The target was a glyoxalase family protein from Cereibacter, possibly a single domain of it.

Target sequence: MIDQCSLHVTDLERSRCFYDAALGRLGIPTGRAARSGVHWVGDGVEAFSINEIRSGRNARQVREAHLAFVARSRPAVDAFHAAALRAGGRNDREPGLRPEYHPNYYAALVLDPDGHRIEAVCHTPD

Starting antibody Fv, numbered sequentially along each chain: VH: EVQLQESGPGLVKPGGSLSLSCAASGFTFRNAWMSWVRQTPERGLEWVAYIPYDPDLSYAPSTVKGRFTVSRDNAKNTLYLQMNSLTSEDTAVYYCAARRIYQSLPFAYWGQGTLVTVSS VL: DIQMTQSPASLSASVGDRVTITCRASENIRNNVAWYQQKPGKSPKLLVYNANTLQEGVPSRFSGSGSGTDFSLTISSLQPEDFATYYCQHYYKMPWTFGSGTKLEIK

The predicted pose of the binder on its target:
Amino acid sequence: MIDQCSLHVTDLERSRCFYDAALGRLGIPTGRAARSGVHWVGDGVEAFSINEIRSGRNARQVREAHLAFVARSRPAVDAFHAAALRAGGRNDREPGLRPEYHPNYYAALVLDPDGHRIEAVCHTPD
Amino acid sequence: EVQLQESGPGLVKPGGSLSLSCAASGFTFRNAWMSWVRQTPERGLEWVAYIPYDPDLSYAPSTVKGRFTVSRDNAKNTLYLQMNSLTSEDTAVYYCAARRIYQSLPFAYWGQGTLVTVSS
Amino acid sequence: DIQMTQSPASLSASVGDRVTITCRASENIRNNVAWYQQKPGKSPKLLVYNANTLQEGVPSRFSGSGSGTDFSLTISSLQPEDFATYYCQHYYKMPWTFGSGTKLEIK
Repeated sequence: MIDQCSLHVTDLERSRCFYDAALGRLGIPTGRAARSGVHWVGDGVEAFSINEIRSGRNARQVREAHLAFVARSRPAVDAFHAAALRAGGRNDREPGLRPEYHPNYYAALVLDPDGHRIEAVCHTPD
Repeated sequence: EVQLQESGPGLVKPGGSLSLSCAASGFTFRNAWMSWVRQTPERGLEWVAYIPYDPDLSYAPSTVKGRFTVSRDNAKNTLYLQMNSLTSEDTAVYYCAARRIYQSLPFAYWGQGTLVTVSS
Repeated sequence: DIQMTQSPASLSASVGDRVTITCRASENIRNNVAWYQQKPGKSPKLLVYNANTLQEGVPSRFSGSGSGTDFSLTISSLQPEDFATYYCQHYYKMPWTFGSGTKLEIK
């Protein structure tokens, strides 16, 4: 469905450390450095990447994005949130049910170092 | 009913070590993020340790990092705090606190507190 | 670290008064604020979380407001049992920190 998603970040190493910690709890391997950024493999495809944007005028164009990753279990959502906070992320929404979406929507949301909203969600019944 | 019970009070000399425990009941321990919070009249409330279900994801703030280690025994529903290299500035009442993540509540449950005194 | 600056440090009021206690964060913490009540010799009790959500079992005379950097706790009609010290706390990023407290004295 989505072939690739990329986010602009202002400090590549800081953000790589954050995403390695948070996405690792979802079973995503450590990111691989590439010519212009860092890439993570999801479901056998390099579906997610970050690219550093230089300061100045381009830095003002780093805008909040909202991206949700699939978690295979509720404990994985919990671990994602804890790992993200430990790695310098900020709380947006603590792990819990979101019955306004559907009865089994279990998710957590954090802000990455640049203010991108990163979510992990599990849809499996408990 | 949720209950948190800290181990009894402790007296230790400067440079010494002390281990605290907190027995938990009345909730699913796995669903709780556990914390230690200390209190003095001078500095008020200070968060000193946090541990989710996976102990590898524990955290301690810089004021106690390297000296305090939080751990949990999920089979015994027990939280622990190992305190090393203690100084008089560590004299405080120590609270065990819990939040249940399914309810998205910060520190809804507290123990009664236990006094730790560090003095000669 | 985020500093939580609480004011006033102490406050005296009469039964039936409306009381407001404030807390200012050193940076934007969205709605990531909790309020606690602590009576002498007792552990803290959660009153409000997410800035304005009342904890179950807390009387409706308590309310929280604010977002960003400025937050407040209001008691709409002060009762004798509200004599206590009140603390704010953020949980936006680690480390989590508390305000220095407001001691509420009832005349």

All structures and binding changes described here were computed by a model, not measured.

The first candidate was heavy R30S + light K93S. Heavy R30 (CDR-H1) had no stable target contact, while light K93 (CDR-L3) lay against target R90. The candidate ranked level with the starting design, which remained the baseline. Heavy S30 made no lasting contact and light S93 only grazed target G89 and R90, suggesting that neither long side chain was essential.

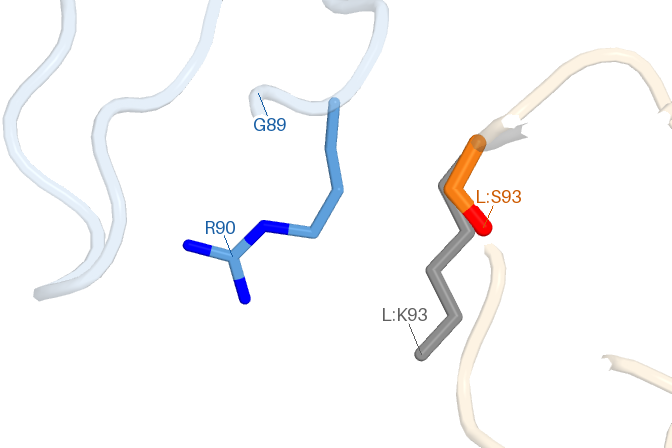
Light K93S beside target G89 and R90, with the old side chain gray, the new one orange and target residues blue. Here and below, any dashes link polar atoms that lie close in one sampled model; the discussion ignores those that don't recur across predictions.

In heavy D54P + light Y92R, the CDR-H2 aspartate had formed a salt bridge with target R25. The CDR-L3 tyrosine had rested on target R90 and L111, with a backbone hydrogen bond to N91. Predicted affinity decreased sharply, and no reliable complex emerged. Proline cannot form the salt bridge, and arginine may have been repelled by R90.

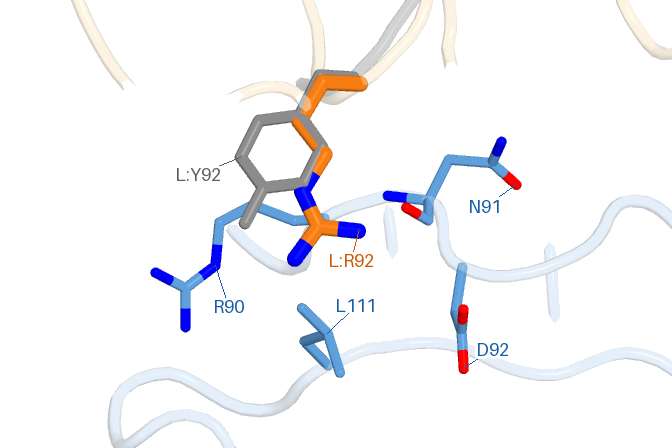
Light Y92R overlaid on the earlier pose, with target R90, N91, D92 and L111.

Heavy L57D + heavy I101L replaced a CDR-H2 leucine touching target R25, A79, A82 and A83, and a CDR-H3 isoleucine touching target D78. This candidate greatly underperformed in silico and could not be placed with confidence. Burying a charge against helical alanines was one plausible cause.

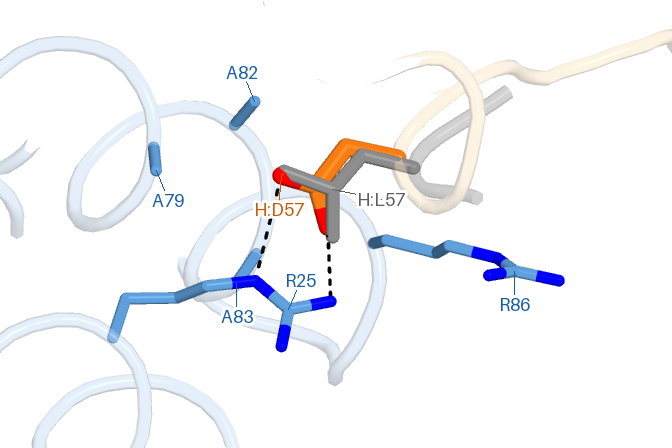
Heavy L57D with target R25, A79, A82, A83 and R86.

Heavy Y50P + heavy L105D changed residues that only brushed the target, Y50 (CDR-H2) at A82 and L105 (CDR-H3) at E94. It ranked far lower, with an uncertain pose. Such faint contacts did not explain the loss, though proline might have distorted the backbone, or aspartate repelled E94.

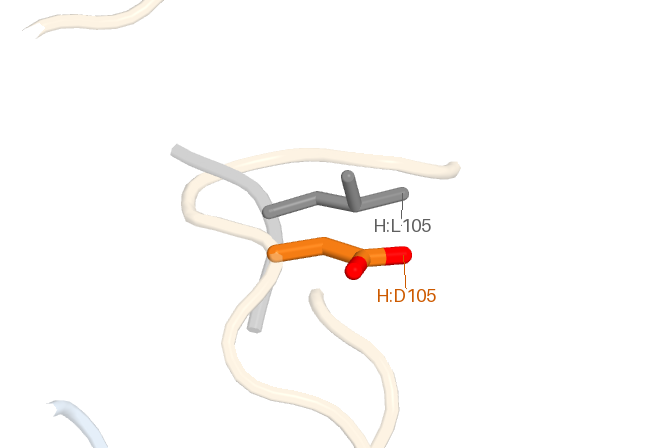
Heavy L105D, with no target residue near enough to draw.

Heavy W33Q + light M94W altered the CDR-H1 tryptophan lying against target H81 and P95 and the CDR-L3 methionine against target L85. The result was markedly inferior by the score and had no dependable binding mode. Losing a broad aromatic face, crowding L85, or both could have been responsible.

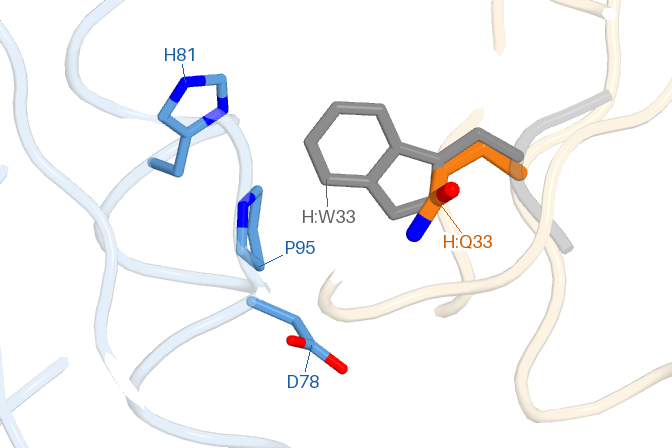
Heavy W33Q superimposed on the earlier pose, with target D78, H81 and P95.

Heavy R30Y + light K93H revisited the noncontacting heavy arginine and the light lysine beside target R90. Predicted affinity decreased steeply, and the pose was unresolved. Since serines had been tolerated at both positions, the original contacts offered no explanation.

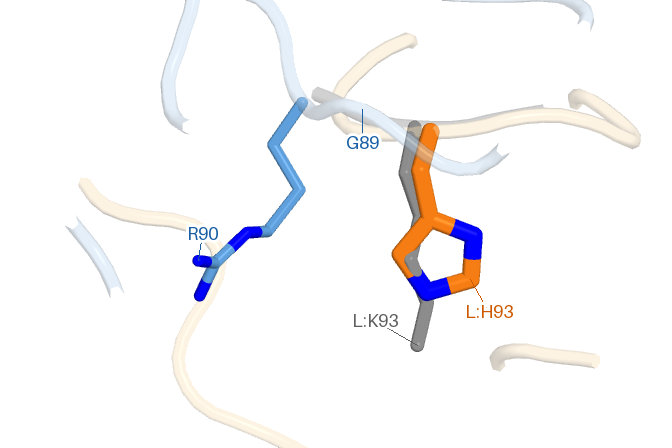
Light K93H next to target G89 and R90.

Heavy S104R + light Y92F swapped a CDR-H3 serine that skimmed target E94 and the tyrosine on target R90 and L111. It ranked much lower and yielded no credible pose. Phenylalanine retained the ring, so the bulky arginine was the likelier cause, despite its charge complementing E94.

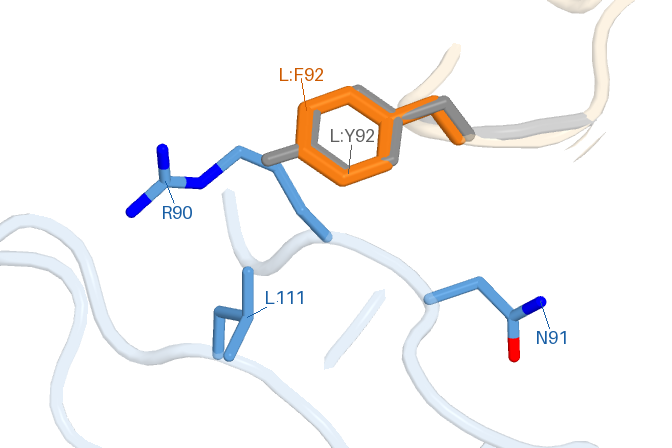
Light Y92F with target R90, N91 and L111.

Light M94L alone replaced the methionine touching target L85. It outperformed the baseline in silico and was carried forward. Leucine kept the L85 contact and also reached target R86. Its compact, branched hydrocarbon probably fitted this helix surface better than flexible methionine.

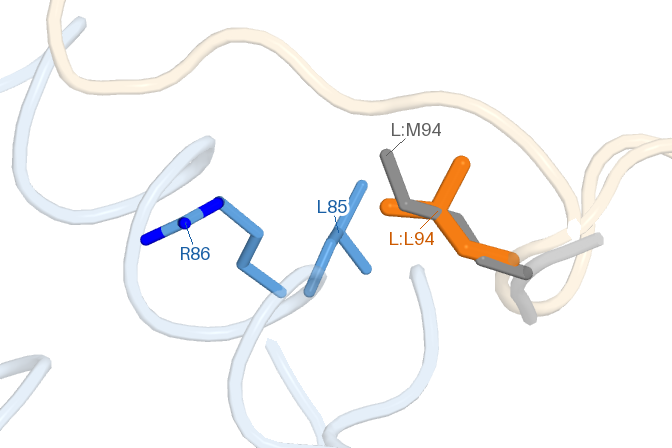
Light M94L against target L85 and R86.

Heavy R99S removed a CDR-H3 arginine that lay against target E94 and formed a salt bridge with it. Predicted affinity decreased greatly, and no trustworthy complex was obtained. This lone swap implicated the arginine directly: short, neutral serine presumably could not engage the target loop.

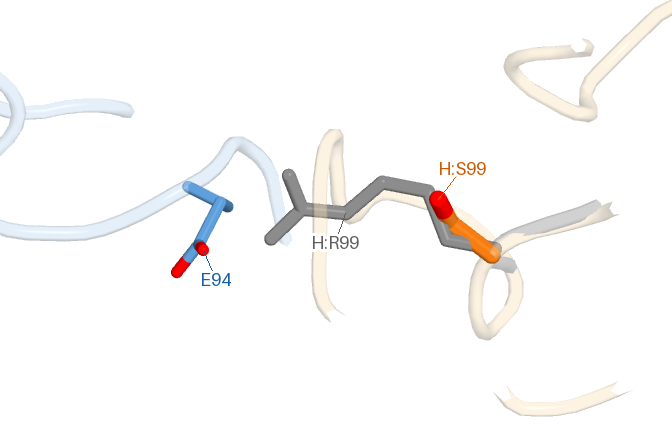
Heavy R99S laid onto the earlier pose, with target E94.

Heavy L57W + light Y92L changed the leucine over target R25 and the helical alanines, and the tyrosine over target R90 and L111. The pair ranked far below the baseline, without a reliable pose. Tryptophan may have been too large for its site, or leucine a poor substitute for a flat ring.

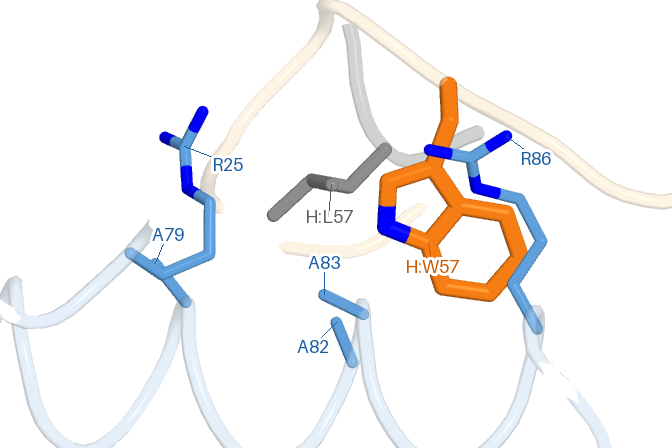
Heavy L57W with target R25, A79, A82, A83 and R86.

Heavy W33S + heavy R99K replaced the tryptophan on target H81 and P95 and the arginine paired with target E94. By the score it was greatly inferior, and its placement was uncertain. Preserving the charge was not enough in this pair. The lost indole ring or arginine's richer hydrogen bonding could each have mattered.

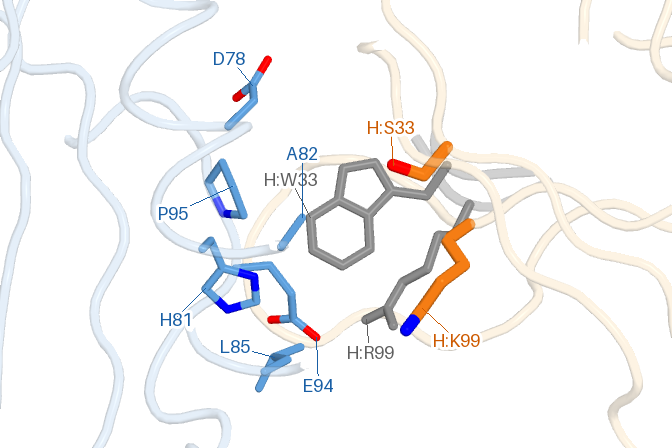
Heavy W33S and R99K overlaid on the earlier pose, with target D78, H81, A82, L85, E94 and P95.

In light N31D + light Y91R, the CDR-L1 asparagine had no persistent contact, and the CDR-L3 tyrosine lightly touched target N91 and E94. Predicted affinity increased, and this became the baseline. Light D31 formed a salt bridge with target R93, and light R91 with target E94. Heavy R99 gained contact with target P95, heavy I101 with Y106, and light N32 with the N91 backbone, while light R30 lost its bridge to D92. Matching the adjacent, opposite charges of R93 and E94 probably drove the gain, though the swaps were not separated.

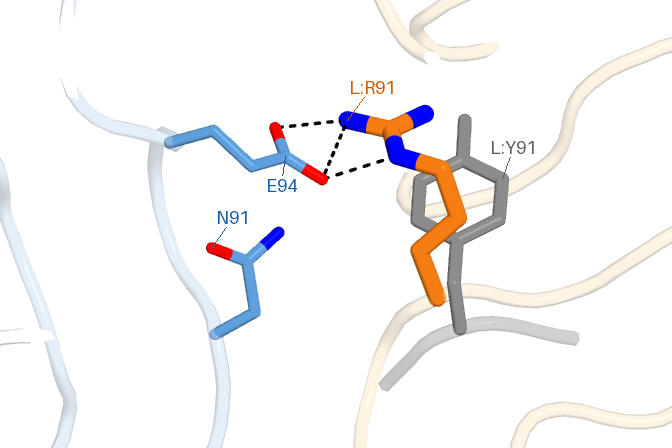
Light Y91R with target N91 and E94.

Heavy L57N + light D31K changed the leucine, which now also reached target R86, and the aspartate paired with target R93. It underperformed the baseline by a wide margin in silico. Heavy N57 touched only target A82 and A83, and light K31 had no stable partner. Heavy N31, R99 and Y102 also lost their respective contacts with target D126, P95 and L97. Reduced nonpolar coverage and a positive charge near R93 were both plausible causes.

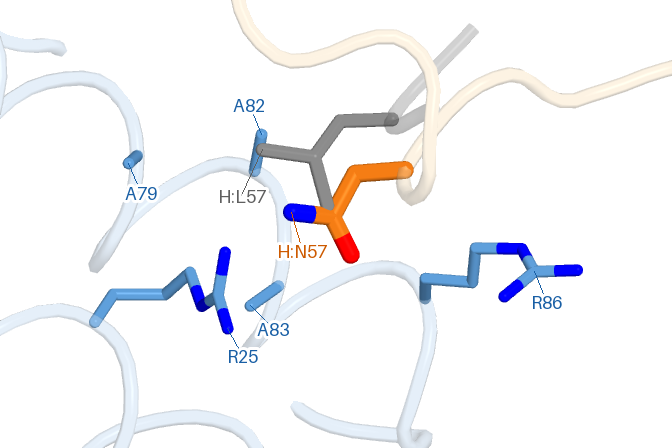
Heavy L57N with target R25, A79, A82, A83 and R86.

Heavy Y50S + light Y92F swapped the tyrosine grazing target A82 and the one resting on target R90 and L111. Predicted affinity was essentially unchanged, and the baseline was kept. Heavy S50 had no steady contact, whereas light F92 preserved the packing and the backbone bond to target N91. Some heavy CDR contacts shifted as well. The hydroxyl at light 92 thus seemed dispensable, strengthening the suspicion against heavy S104R earlier.

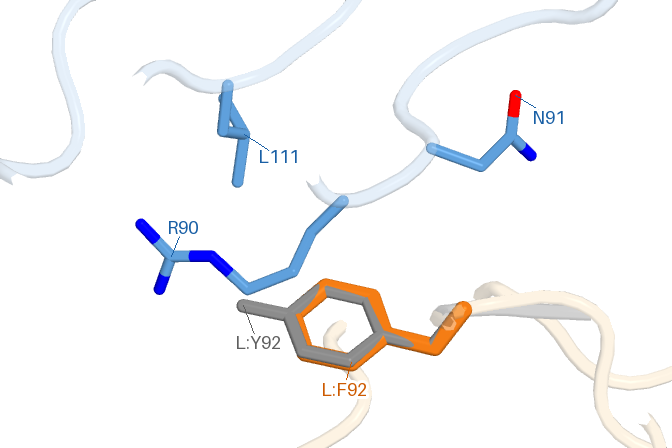
Light Y92F beside target R90, N91 and L111.

Heavy I101G + light R91Y removed the isoleucine now touching target Y106 and reverted the arginine paired with target E94. The candidate ranked far lower. Heavy G101 scarcely reached Y106, and light Y91 lay against E94 without a salt bridge. Light R30 regained target D92, but hydrogen bonds to target D126 and the N91 backbone disappeared. The lost charge pair, a more flexible CDR-H3, or both probably accounted for the drop.

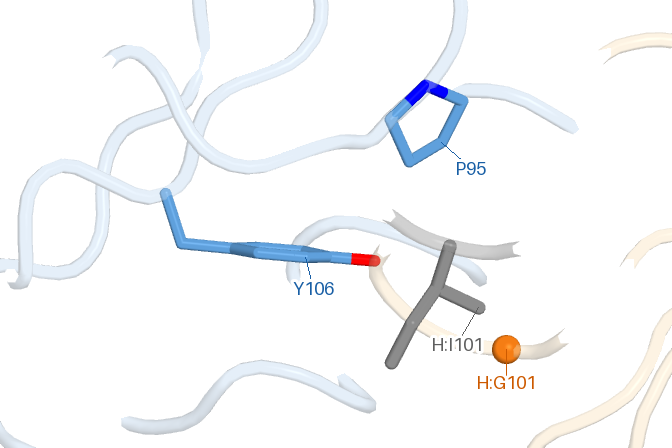
Heavy I101G with target P95 and Y106.

In heavy N31K + heavy P52L, the CDR-H1 asparagine had hydrogen-bonded to target D126, and the CDR-H2 proline had only brushed target A82. This candidate was superior by the score and replaced the baseline. Heavy K31 formed a salt bridge with D126, and heavy L52 settled against target D78 and A82. Heavy Y102 gained target Y106, while heavy L57 lost A83 and R86 and heavy R99 lost its packing on P95. The new charge pair, fuller coverage of the helix, or both likely outweighed those losses.

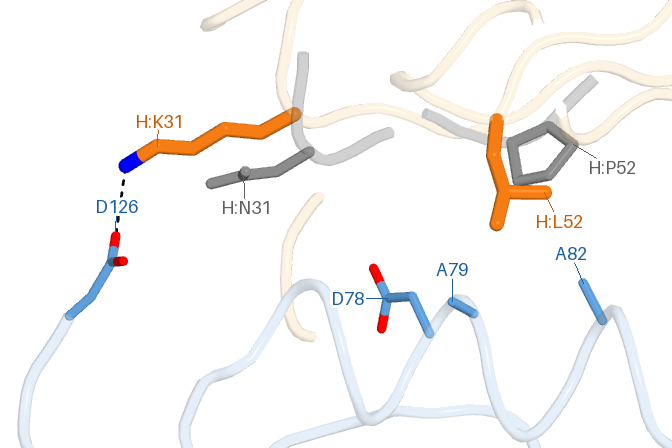
Heavy P52L and N31K with target D78, A79, A82 and D126.

The best design therefore carried heavy N31K + heavy P52L + light N31D + light Y91R + light M94L. It ranked far higher than the start and had a confidently predicted interface.

Final sequence: VH: EVQLQESGPGLVKPGGSLSLSCAASGFTFRKAWMSWVRQTPERGLEWVAYILYDPDLSYAPSTVKGRFTVSRDNAKNTLYLQMNSLTSEDTAVYYCAARRIYQSLPFAYWGQGTLVTVSS VL: DIQMTQSPASLSASVGDRVTITCRASENIRDNVAWYQQKPGKSPKLLVYNANTLQEGVPSRFSGSGSGTDFSLTISSLQPEDFATYYCQHRYKLPWTFGSGTKLEIK

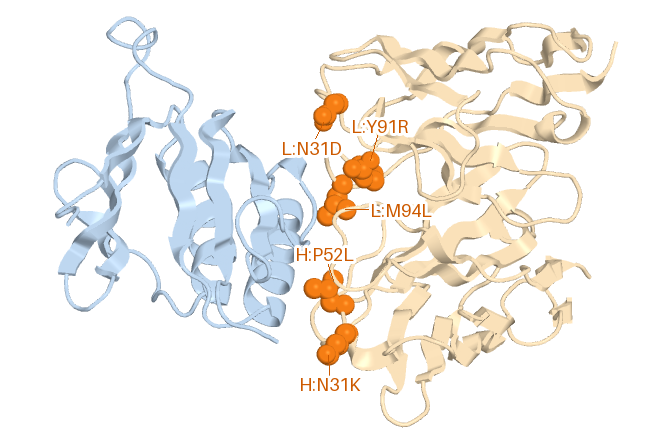
The final complex, with the target pale blue, the binder pale orange and side chains that differ from the start as orange spheres.

Overall, the predictions favored medium-sized nonpolar side chains along the target helix from D78 to R86, namely leucines at heavy 52, heavy 57 and light 94. They also favored complementary charges: light D31 for target R93, light R91 for E94 and heavy K31 for D126. The retained aromatics were heavy W33 on target H81 and P95, heavy Y102 on L97 and Y106, and light Y92 on R90 and L111, where phenylalanine also served. Heavy R99, ultimately hydrogen-bonded to the target P95 backbone, appeared important to keep.

The predictions disfavored serine at heavy 99. With less certainty, because the swaps came in pairs, they argued against shrinking heavy W33 or I101, polar or bulky residues at heavy 57, arginine at heavy 104, nonaromatic residues at light 92, new prolines in CDR-H2 and a positive charge facing target R93.